Researcher: The target is an HTH arsR-type domain-containing protein, with this sequence: MAVSDTFAVLGDPTRRQIVAFLADGEFPAGEIADQFNVSAPAISQHLRALRLAGLVSVRPNRQQRLYSVNHQALGEAAIWLMRMGGFWNERLAAMDEAVTKT

The starting binder is this nanobody: QVQLQESGGGLVQAGDSLRLSCAASGRTSHELFSGWFRQAPGKEREFVAASSERTYTADSVKGRFTISRNNAKNTVYLQMNSLKPEDTAVYYCVALYLGRIPDEGGGLFKNYWGQGTQVTVSS

Computed backbone of the complex, before any changes:
Amino acid sequence: MAVSDTFAVLGDPTRRQIVAFLADGEFPAGEIADQFNVSAPAISQHLRALRLAGLVSVRPNRQQRLYSVNHQALGEAAIWLMRMGGFWNERLAAMDEAVTKT
Amino acid sequence: QVQLQESGGGLVQAGDSLRLSCAASGRTSHELFSGWFRQAPGKEREFVAASSERTYTADSVKGRFTISRNNAKNTVYLQMNSLKPEDTAVYYCVALYLGRIPDEGGGLFKNYWGQGTQVTVSS
Repeated sequence: MAVSDTFAVLGDPTRRQIVAFLADGEFPAGEIADQFNVSAPAISQHLRALRLAGLVSVRPNRQQRLYSVNHQALGEAAIWLMRMGGFWNERLAAMDEAVTKT
Repeated sequence: QVQLQESGGGLVQAGDSLRLSCAASGRTSHELFSGWFRQAPGKEREFVAASSERTYTADSVKGRFTISRNNAKNTVYLQMNSLKPEDTAVYYCVALYLGRIPDEGGGLFKNYWGQGTQVTVSS
């Protein structure tokens, strides 16, 4: 998986907020959709993008599909960015600042 | 509200060893990684080593520096062997945390830096 694809996916503020929501638990798509002012199909598209990027995992539980953050994948991508030096550090800091000010 | 406190820096001679420690206090859930950067005078801050489920080291220190951690103490260590004058720098501890919903005045991704500890290697 290319690290640039990971940060392209996280460029969307809704997807960043979904990742933050999933940090503490596992949730079905319906509960995730309830947290955001976005339609159920839009949430499904966001979750698909996050899953294909490897940042979110899904597991079956009874008749539901539970989504969770892949903490290892996100951490590994972030370490890769920081290893590339100041250019990537500036991008990571800019992303963090954009999120903290909204 | 994570605070990082480095220790273990100092003045040593080429060939010596040092072990740096970085203790984290405060909220420590959802850590993505912790690690070390360094900055020599007049240069940009550069990556040294990081630890998550795996460890990573910069090529310039590979085989000489080892990162390790003690999760019970929320502490990460940098063992620096065979030190060279080129390793002279301020060493900064860093930790990256995944934040929760951003309604508390905090960011989604929270990176914390220590104040730095000076390592000086004389020839």

Where does it sit?

Modeller: On a mostly helical surface. Every structure and outcome here is a computed prediction rather than a measurement. In CDR1, binder Leu32 meets target His71 and Leu74, and binder Phe33 lies against target Ala78, Ile79 and Met82. CDR2 reaches target Glu76 and Ile79, while CDR3 covers target Val19, Ala20, Ala23 and Asp24. Each candidate is compared with its parent, the best binder so far.

Researcher: Do the binder edits Phe33 to Tyr, Thr57 to Ser and Leu98 to Ala disrupt association with the target?

Modeller: Yes, predicted association is disrupted, so the parent stays. Tyr33 adds a hydroxyl to a ring that faces a nonpolar patch. Ala98 shortens a CDR3 leucine resting on target Val19, Ala23, Val69 and Leu74, while binder Thr57 in CDR2 only grazes target Arg83. The candidate has no reliable pose, and no single edit can be blamed.

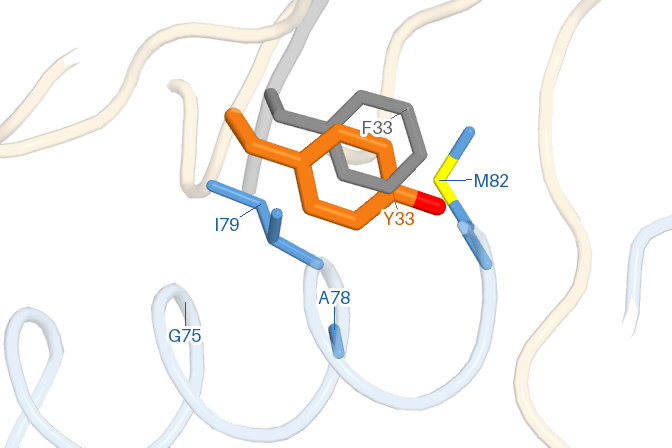
Phe33 to Tyr, with the old side chain gray, the new one orange, and target Gly75, Ala78, Ile79 and Met82 blue. The close-ups each come from a single predicted structure, whose polar contacts are dashed; a bond that most other predictions lack is treated as absent in the text.

Researcher: Do Leu32 to Ile, Leu98 to Gly and Gly99 to Asp improve binding?

Modeller: No, they make predicted binding worse and are dropped. Ile32 changes the branching beside target His71 and Leu74, Gly98 removes a side chain, and Asp99 puts charge where glycine skims target Ala20 and Ala23. Without a trustworthy pose, the cause remains open.

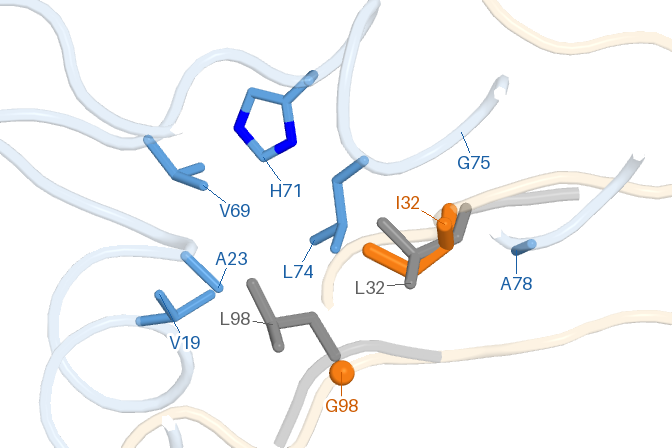
Leu98 to Gly and Leu32 to Ile, with target Val19, Ala23, Val69, His71 and Leu74.

Researcher: Do Phe33 to Ile, Ala50 to Lys and Tyr56 to Phe make this a weaker binder?

Modeller: Yes, it is predicted to be far weaker, and the parent stands. In the parent's CDR2, Ala50 and Tyr56 both touch target Ile79, and the tyrosine also meets target Arg83 and hydrogen-bonds to target Glu76. Losing that hydroxyl, losing the ring at binder position 33, or crowding lysine against a nonpolar surface could each hurt, but the new pose is too uncertain to tell.

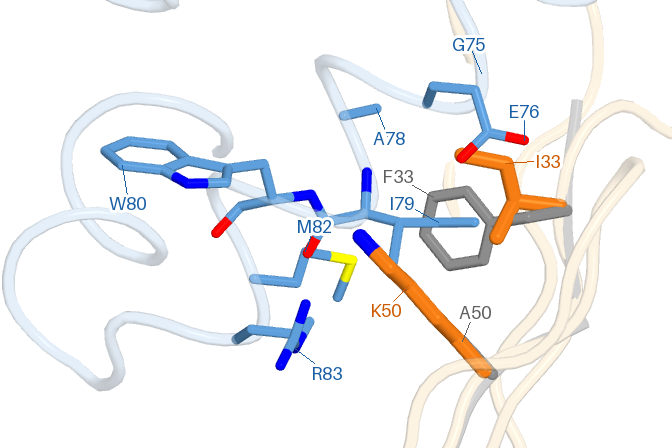
Phe33 to Ile and Ala50 to Lys, laid onto the parent's pose, with target Glu76, Ala78, Ile79 and Met82.

Researcher: Tell me plainly whether Asn111 to Leu helps or harms binding.

Modeller: It helps in the prediction, and this candidate becomes the parent. Neither residue at this CDR3 position holds a steady target contact. Elsewhere, binder His30 and Leu98 lose their packing against target Asp24 and Val19, respectively. The contacts do not explain the gain.

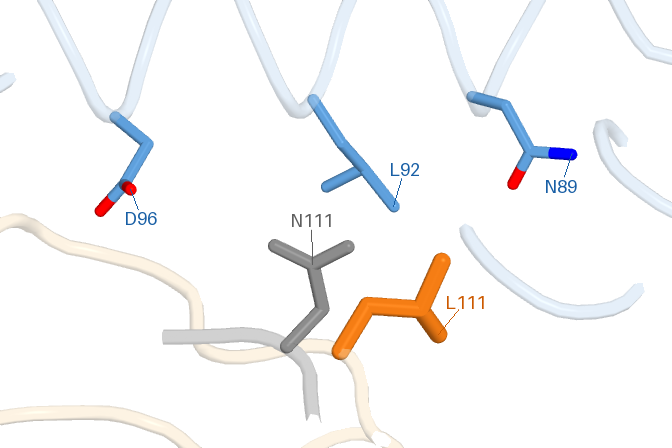
Asn111 to Leu, with target Asn89, Leu92 and Asp96.

Researcher: Does Gly107 to Ser disrupt association?

Modeller: No, modelled association is essentially unaffected, and the parent stays. This CDR3 glycine brushes target Asp96, Val99 and Thr100. Serine brushes only the aspartate, so its hydroxyl seems to add little.

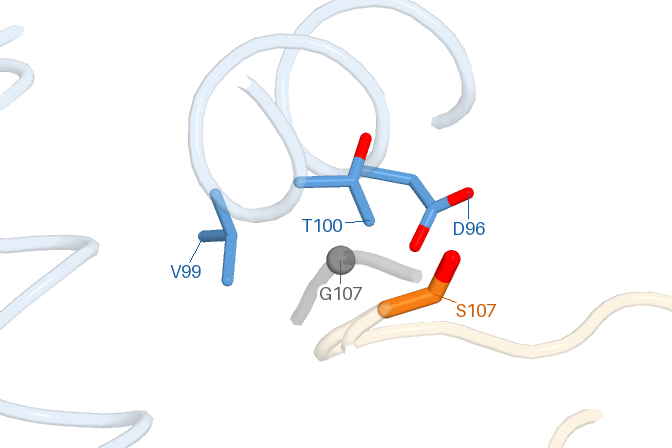
Gly107 to Ser, with target Asp96, Val99 and Thr100.

Researcher: Does Leu98 to Gly on its own improve binding?

Modeller: No, it is predicted to be roughly neutral, so leucine stays. Its contacts with target Ala23, Val69 and Leu74 vanish, and the pose shifts. Binder Leu108 leaves target Val19 and Val99, but binder Ser52 gains target Gly75, and the backbone of binder Glu53 hydrogen-bonds to target Glu76. Those CDR2 gains may offset the losses. The earlier setback involving Gly98 therefore probably depends on the accompanying edits.

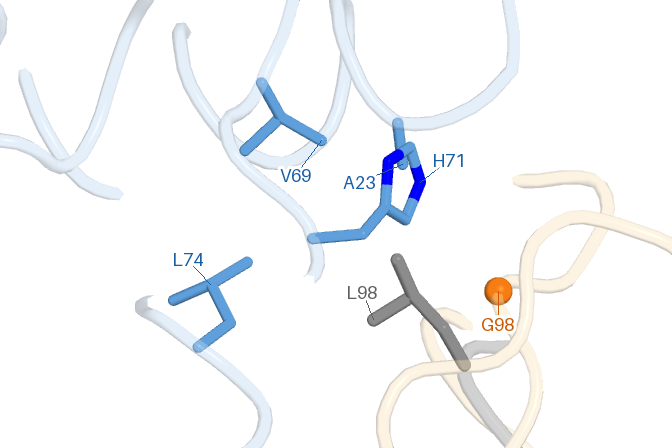
Leu98 to Gly, with target Ala23, Val69, His71 and Leu74.

Researcher: Does Tyr56 to His make this a weaker binder?

Modeller: No, a stronger one by prediction, and the edit is carried forward. In this parent, the tyrosine only rests on target Ile79. Histidine keeps that contact and both touches and hydrogen-bonds to target Glu76. Binder Ser52 gains target Gly75, and binder Glu53 gains a backbone hydrogen bond to target Glu76, although their negative charges come close. The smaller polar ring may let CDR2 settle against this helix.

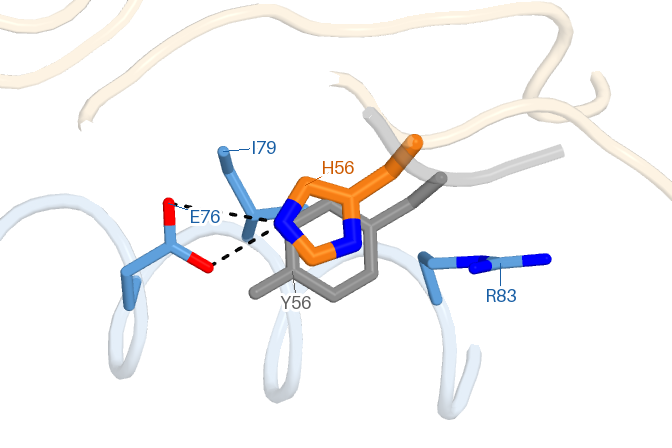
Tyr56 to His, with target Glu76, Ile79 and Arg83.

Researcher: Do Ser51 to Tyr, Arg100 to Lys and Gly107 to Lys help or harm?

Modeller: Neither, really, in the prediction, so none is kept. Binder Ser51 grazes target Ile79, whereas tyrosine finds no steady partner. In CDR3, Lys100 preserves arginine's salt bridge to target Asp24, Lys107 leans on target Asp96, and Leu111 gains target Trp88. CDR2, however, loses its contact with target Gly75 and its backbone bond to target Glu76, so the changes may cancel.

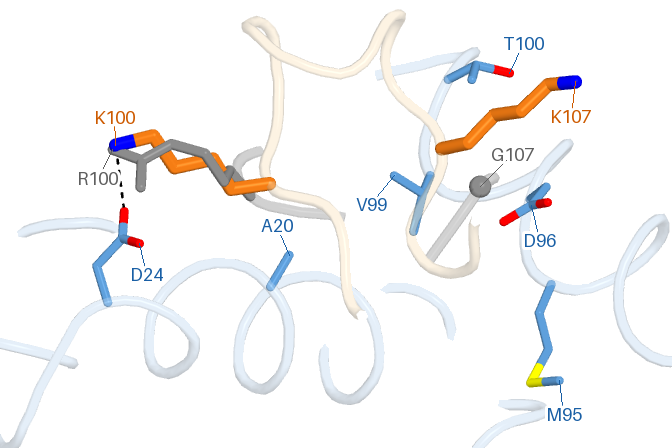
Arg100 to Lys and Gly107 to Lys, with target Asp24, Met95, Asp96 and Val99.

Researcher: Does Ala58 to Gln disrupt association?

Modeller: No, computed association is about the same, and alanine stays. Both residues merely skim target Arg83 from CDR2. Binder Leu108 gains a backbone hydrogen bond to target Asp96, with no evident benefit.

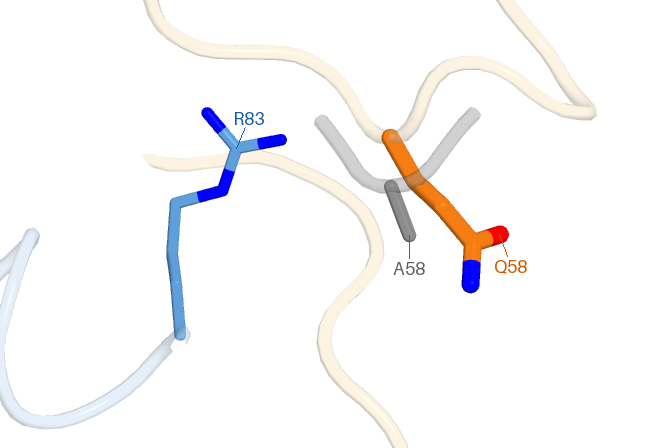
Ala58 to Gln, with target Arg83.

Researcher: Does Leu32 to Trp improve binding?

Modeller: No, it makes predicted binding far worse and is discarded. Tryptophan keeps leucine's contacts with target His71 and Leu74 and adds target Gly75, but the binder moves. Binder Leu98 loses target Val19 and Val69, and binder Leu108 loses target Ala20. The bulky ring in CDR1 probably levers CDR3 off its nonpolar patch.

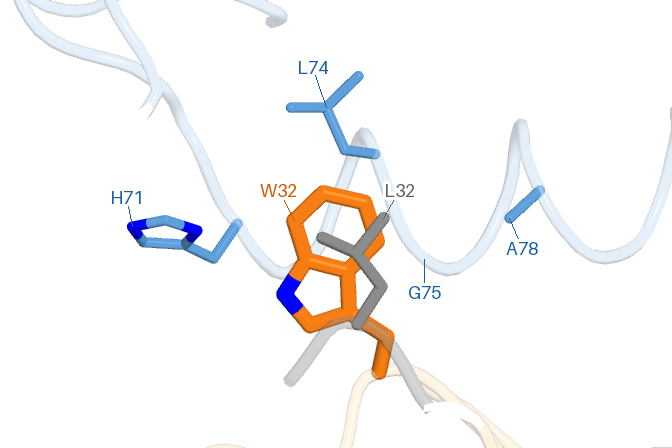
Leu32 to Trp, with target His71, Leu74, Gly75 and Ala78.

Researcher: Does Leu96 to Trp make this a weaker binder?

Modeller: Yes, weaker as modelled, so the parent stays. This CDR3 leucine hardly reaches target Ala78, while tryptophan presses against target Ala78, Leu81 and Met82. Binder Ser52 gains a hydrogen bond to target Glu76, but binder Glu53 loses its backbone bond and packing there, and binder Leu32 loses target His71. The added bulk appears to unsettle neighbouring loops.

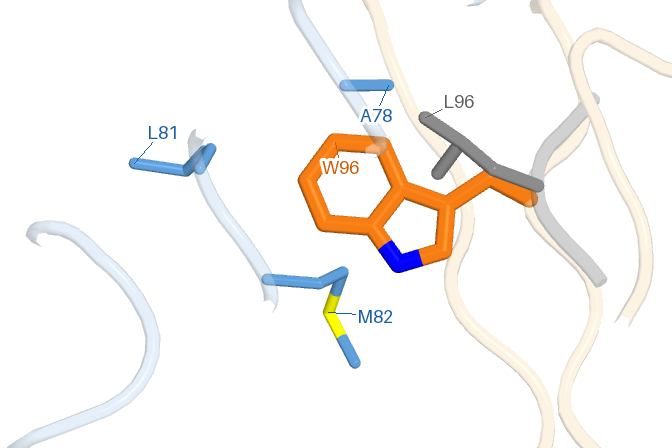
Leu96 to Trp, with target Ala78, Leu81 and Met82.

Researcher: Tell me whether Ser52 to Asn helps or harms.

Modeller: Neither, by prediction, and serine stays. Asparagine trades serine's contact with target Gly75 for hydrogen bonds to target Gln72 and Glu76. The backbone bond of binder Glu53 moves from target Glu76 to Gln72, and CDR3 gains backbone bonds to target Asp96. Polar groups give up water to form such bonds, which may be why they bring no net gain.

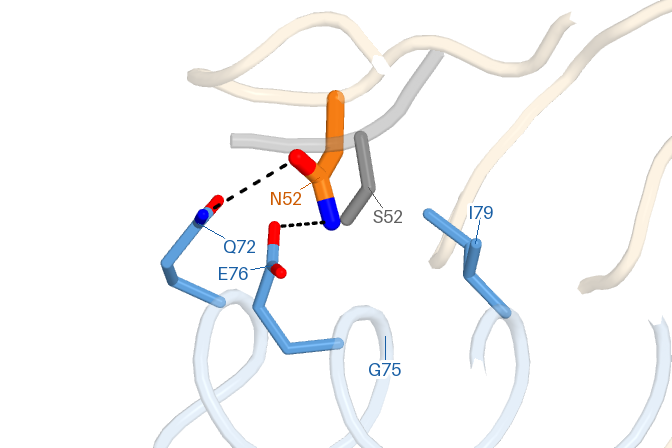
Ser52 to Asn, with target Gln72, Gly75 and Glu76.

Researcher: Do Arg100 to Ser, Leu108 to Ile and Lys110 to Asn disrupt association?

Modeller: No, predicted association is promoted, and all three CDR3 edits enter the parent. Ser100 replaces the salt bridge to target Asp24 with a hydrogen bond. Ile108 keeps target Arg16 and Val19 but gives up target Leu10 and Ala20, and Asn110 loses lysine's faint touch on target Asp96. Binder Gly106 gains a backbone hydrogen bond to target Arg16. The loop may sit more comfortably, but the credit belongs to the set.

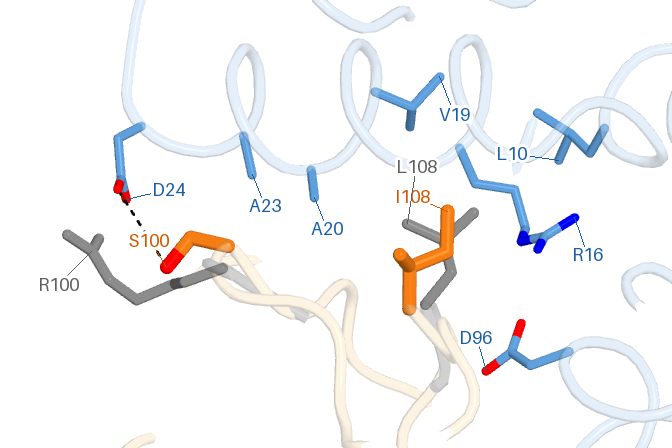
Leu108 to Ile and Arg100 to Ser, with target Leu10, Arg16, Val19, Ala20 and Asp24.

Researcher: Does changing His56 to Tyr now improve binding?

Modeller: No, modelled binding is worse, so histidine stays. Tyrosine lies against target Ile79 and Arg83 but lacks histidine's hydrogen bond to target Glu76. Binder Glu53 also loses its hold on that glutamate, and binder Ser52 leaves target Gly75. This supports the inference that histidine helps seat CDR2.

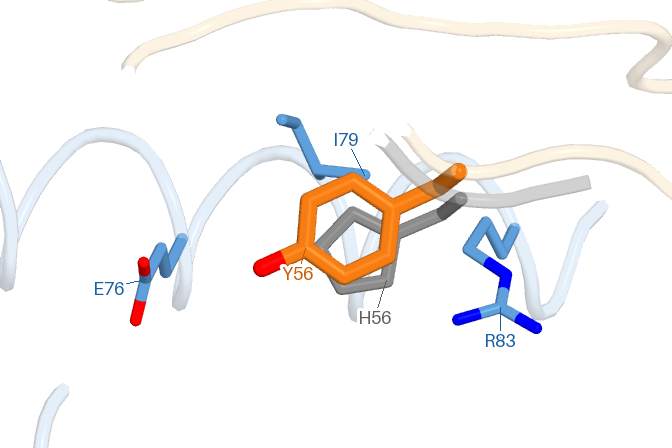
His56 to Tyr, with target Glu76, Ile79 and Arg83.

Researcher: Does Ser52 to Arg make this a weaker binder?

Modeller: Yes, it is expected to be weaker, and the edit is dropped. Arginine rests on target His71 instead of Gly75 and forms no salt bridge with target Glu76. Binder Glu53 loses its backbone bond and packing there, although binder Ile108 gains target Ala20. Asparagine also costs those glutamate contacts but supplies replacement hydrogen bonds, which may explain the difference.

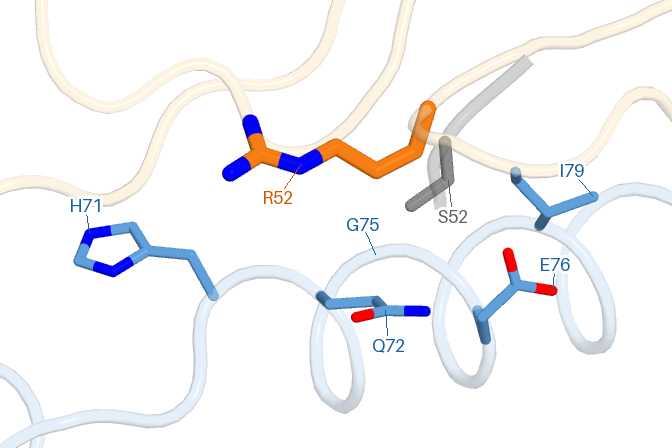
Ser52 to Arg, with target His71, Gly75 and Glu76.

Researcher: Plainly, does Gly99 to Leu help or harm?

Modeller: It helps predicted binding, and the edit is kept. Like glycine, leucine only grazes target Ala20 and Ala23, so the contacts offer no explanation. Replacing a flexible glycine might steady CDR3, but that is conjecture.

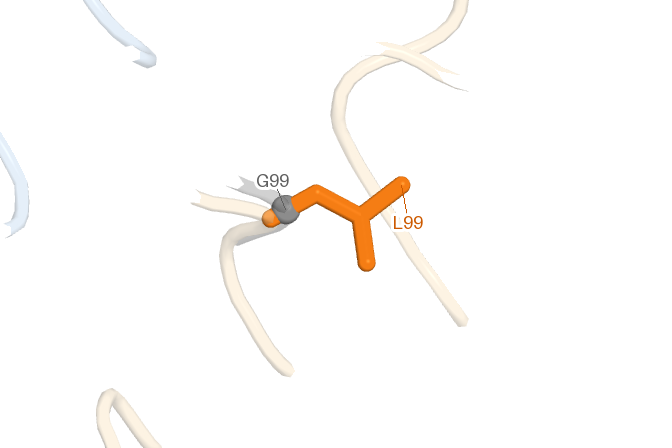
Gly99 to Leu, with no target residue near enough to be drawn.

Researcher: Does Gly107 to Ser disrupt association in this parent?

Modeller: No, predicted association is again about the same, and glycine stays. Neither residue makes a lasting target contact, consistent with a position at the interface's edge.

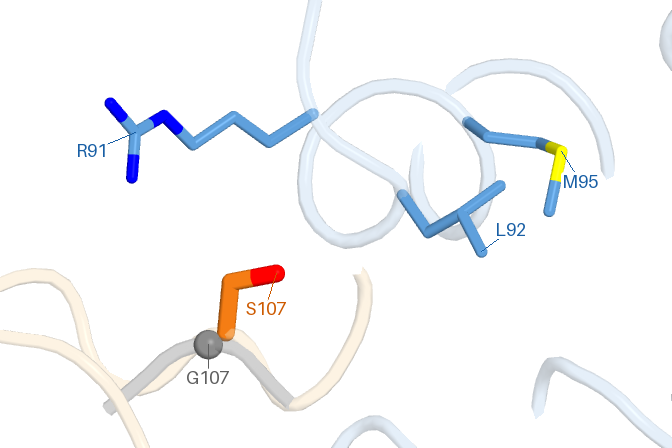
Gly107 to Ser, with target Arg91, Leu92 and Met95.

Researcher: Which design is best overall?

Modeller: The one carrying Tyr56 to His, Gly99 to Leu, Arg100 to Ser, Leu108 to Ile, Lys110 to Asn and Asn111 to Leu. It is predicted to bind far better than the start, with a confidently modelled interface. Its sequence is: QVQLQESGGGLVQAGDSLRLSCAASGRTSHELFSGWFRQAPGKEREFVAASSERTHTADSVKGRFTISRNNAKNTVYLQMNSLKPEDTAVYYCVALYLLSIPDEGGGIFNLYWGQGTQVTVSS

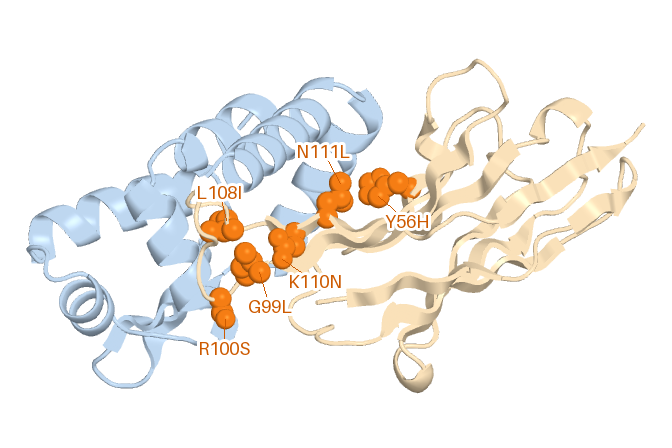
The whole final complex, with the target pale blue, the binder pale orange and the side chains that differ from the start as orange spheres.

Researcher: What does this target want from a binder?

Modeller: The predictions favor a nonpolar core with well-placed polar contacts around it. Binder Leu32 and Phe33 cover target Leu74, Ala78, Ile79 and Met82. Binder Ala50 joins them at the isoleucine, and binder Phe37, Leu111 and Trp113 at the methionine.

In CDR2, they favor histidine over tyrosine at 56, facing target Glu76, and a small polar residue at 52. That glutamate also takes backbone hydrogen bonds from binder Glu53 and Arg54, and a salt bridge from the arginine.

In CDR3, they favor leucine at 99 and 111, for reasons that remain unclear, and Ser100, Ile108 and Asn110 as a set. A hydrogen bond to target Asp24 can then stand in for a salt bridge. Binder Phe109 covers target Phe7, Leu10 and Leu74, and binder Leu98 adds nonpolar packing, though its removal alone is tolerated.

The predictions argue against tryptophan at binder positions 32 and 96, arginine at 52, and the tested combinations that replace Leu32 or Phe33. They favor side chains that let all three loops stay seated, since extra contact at one position can cost contacts elsewhere.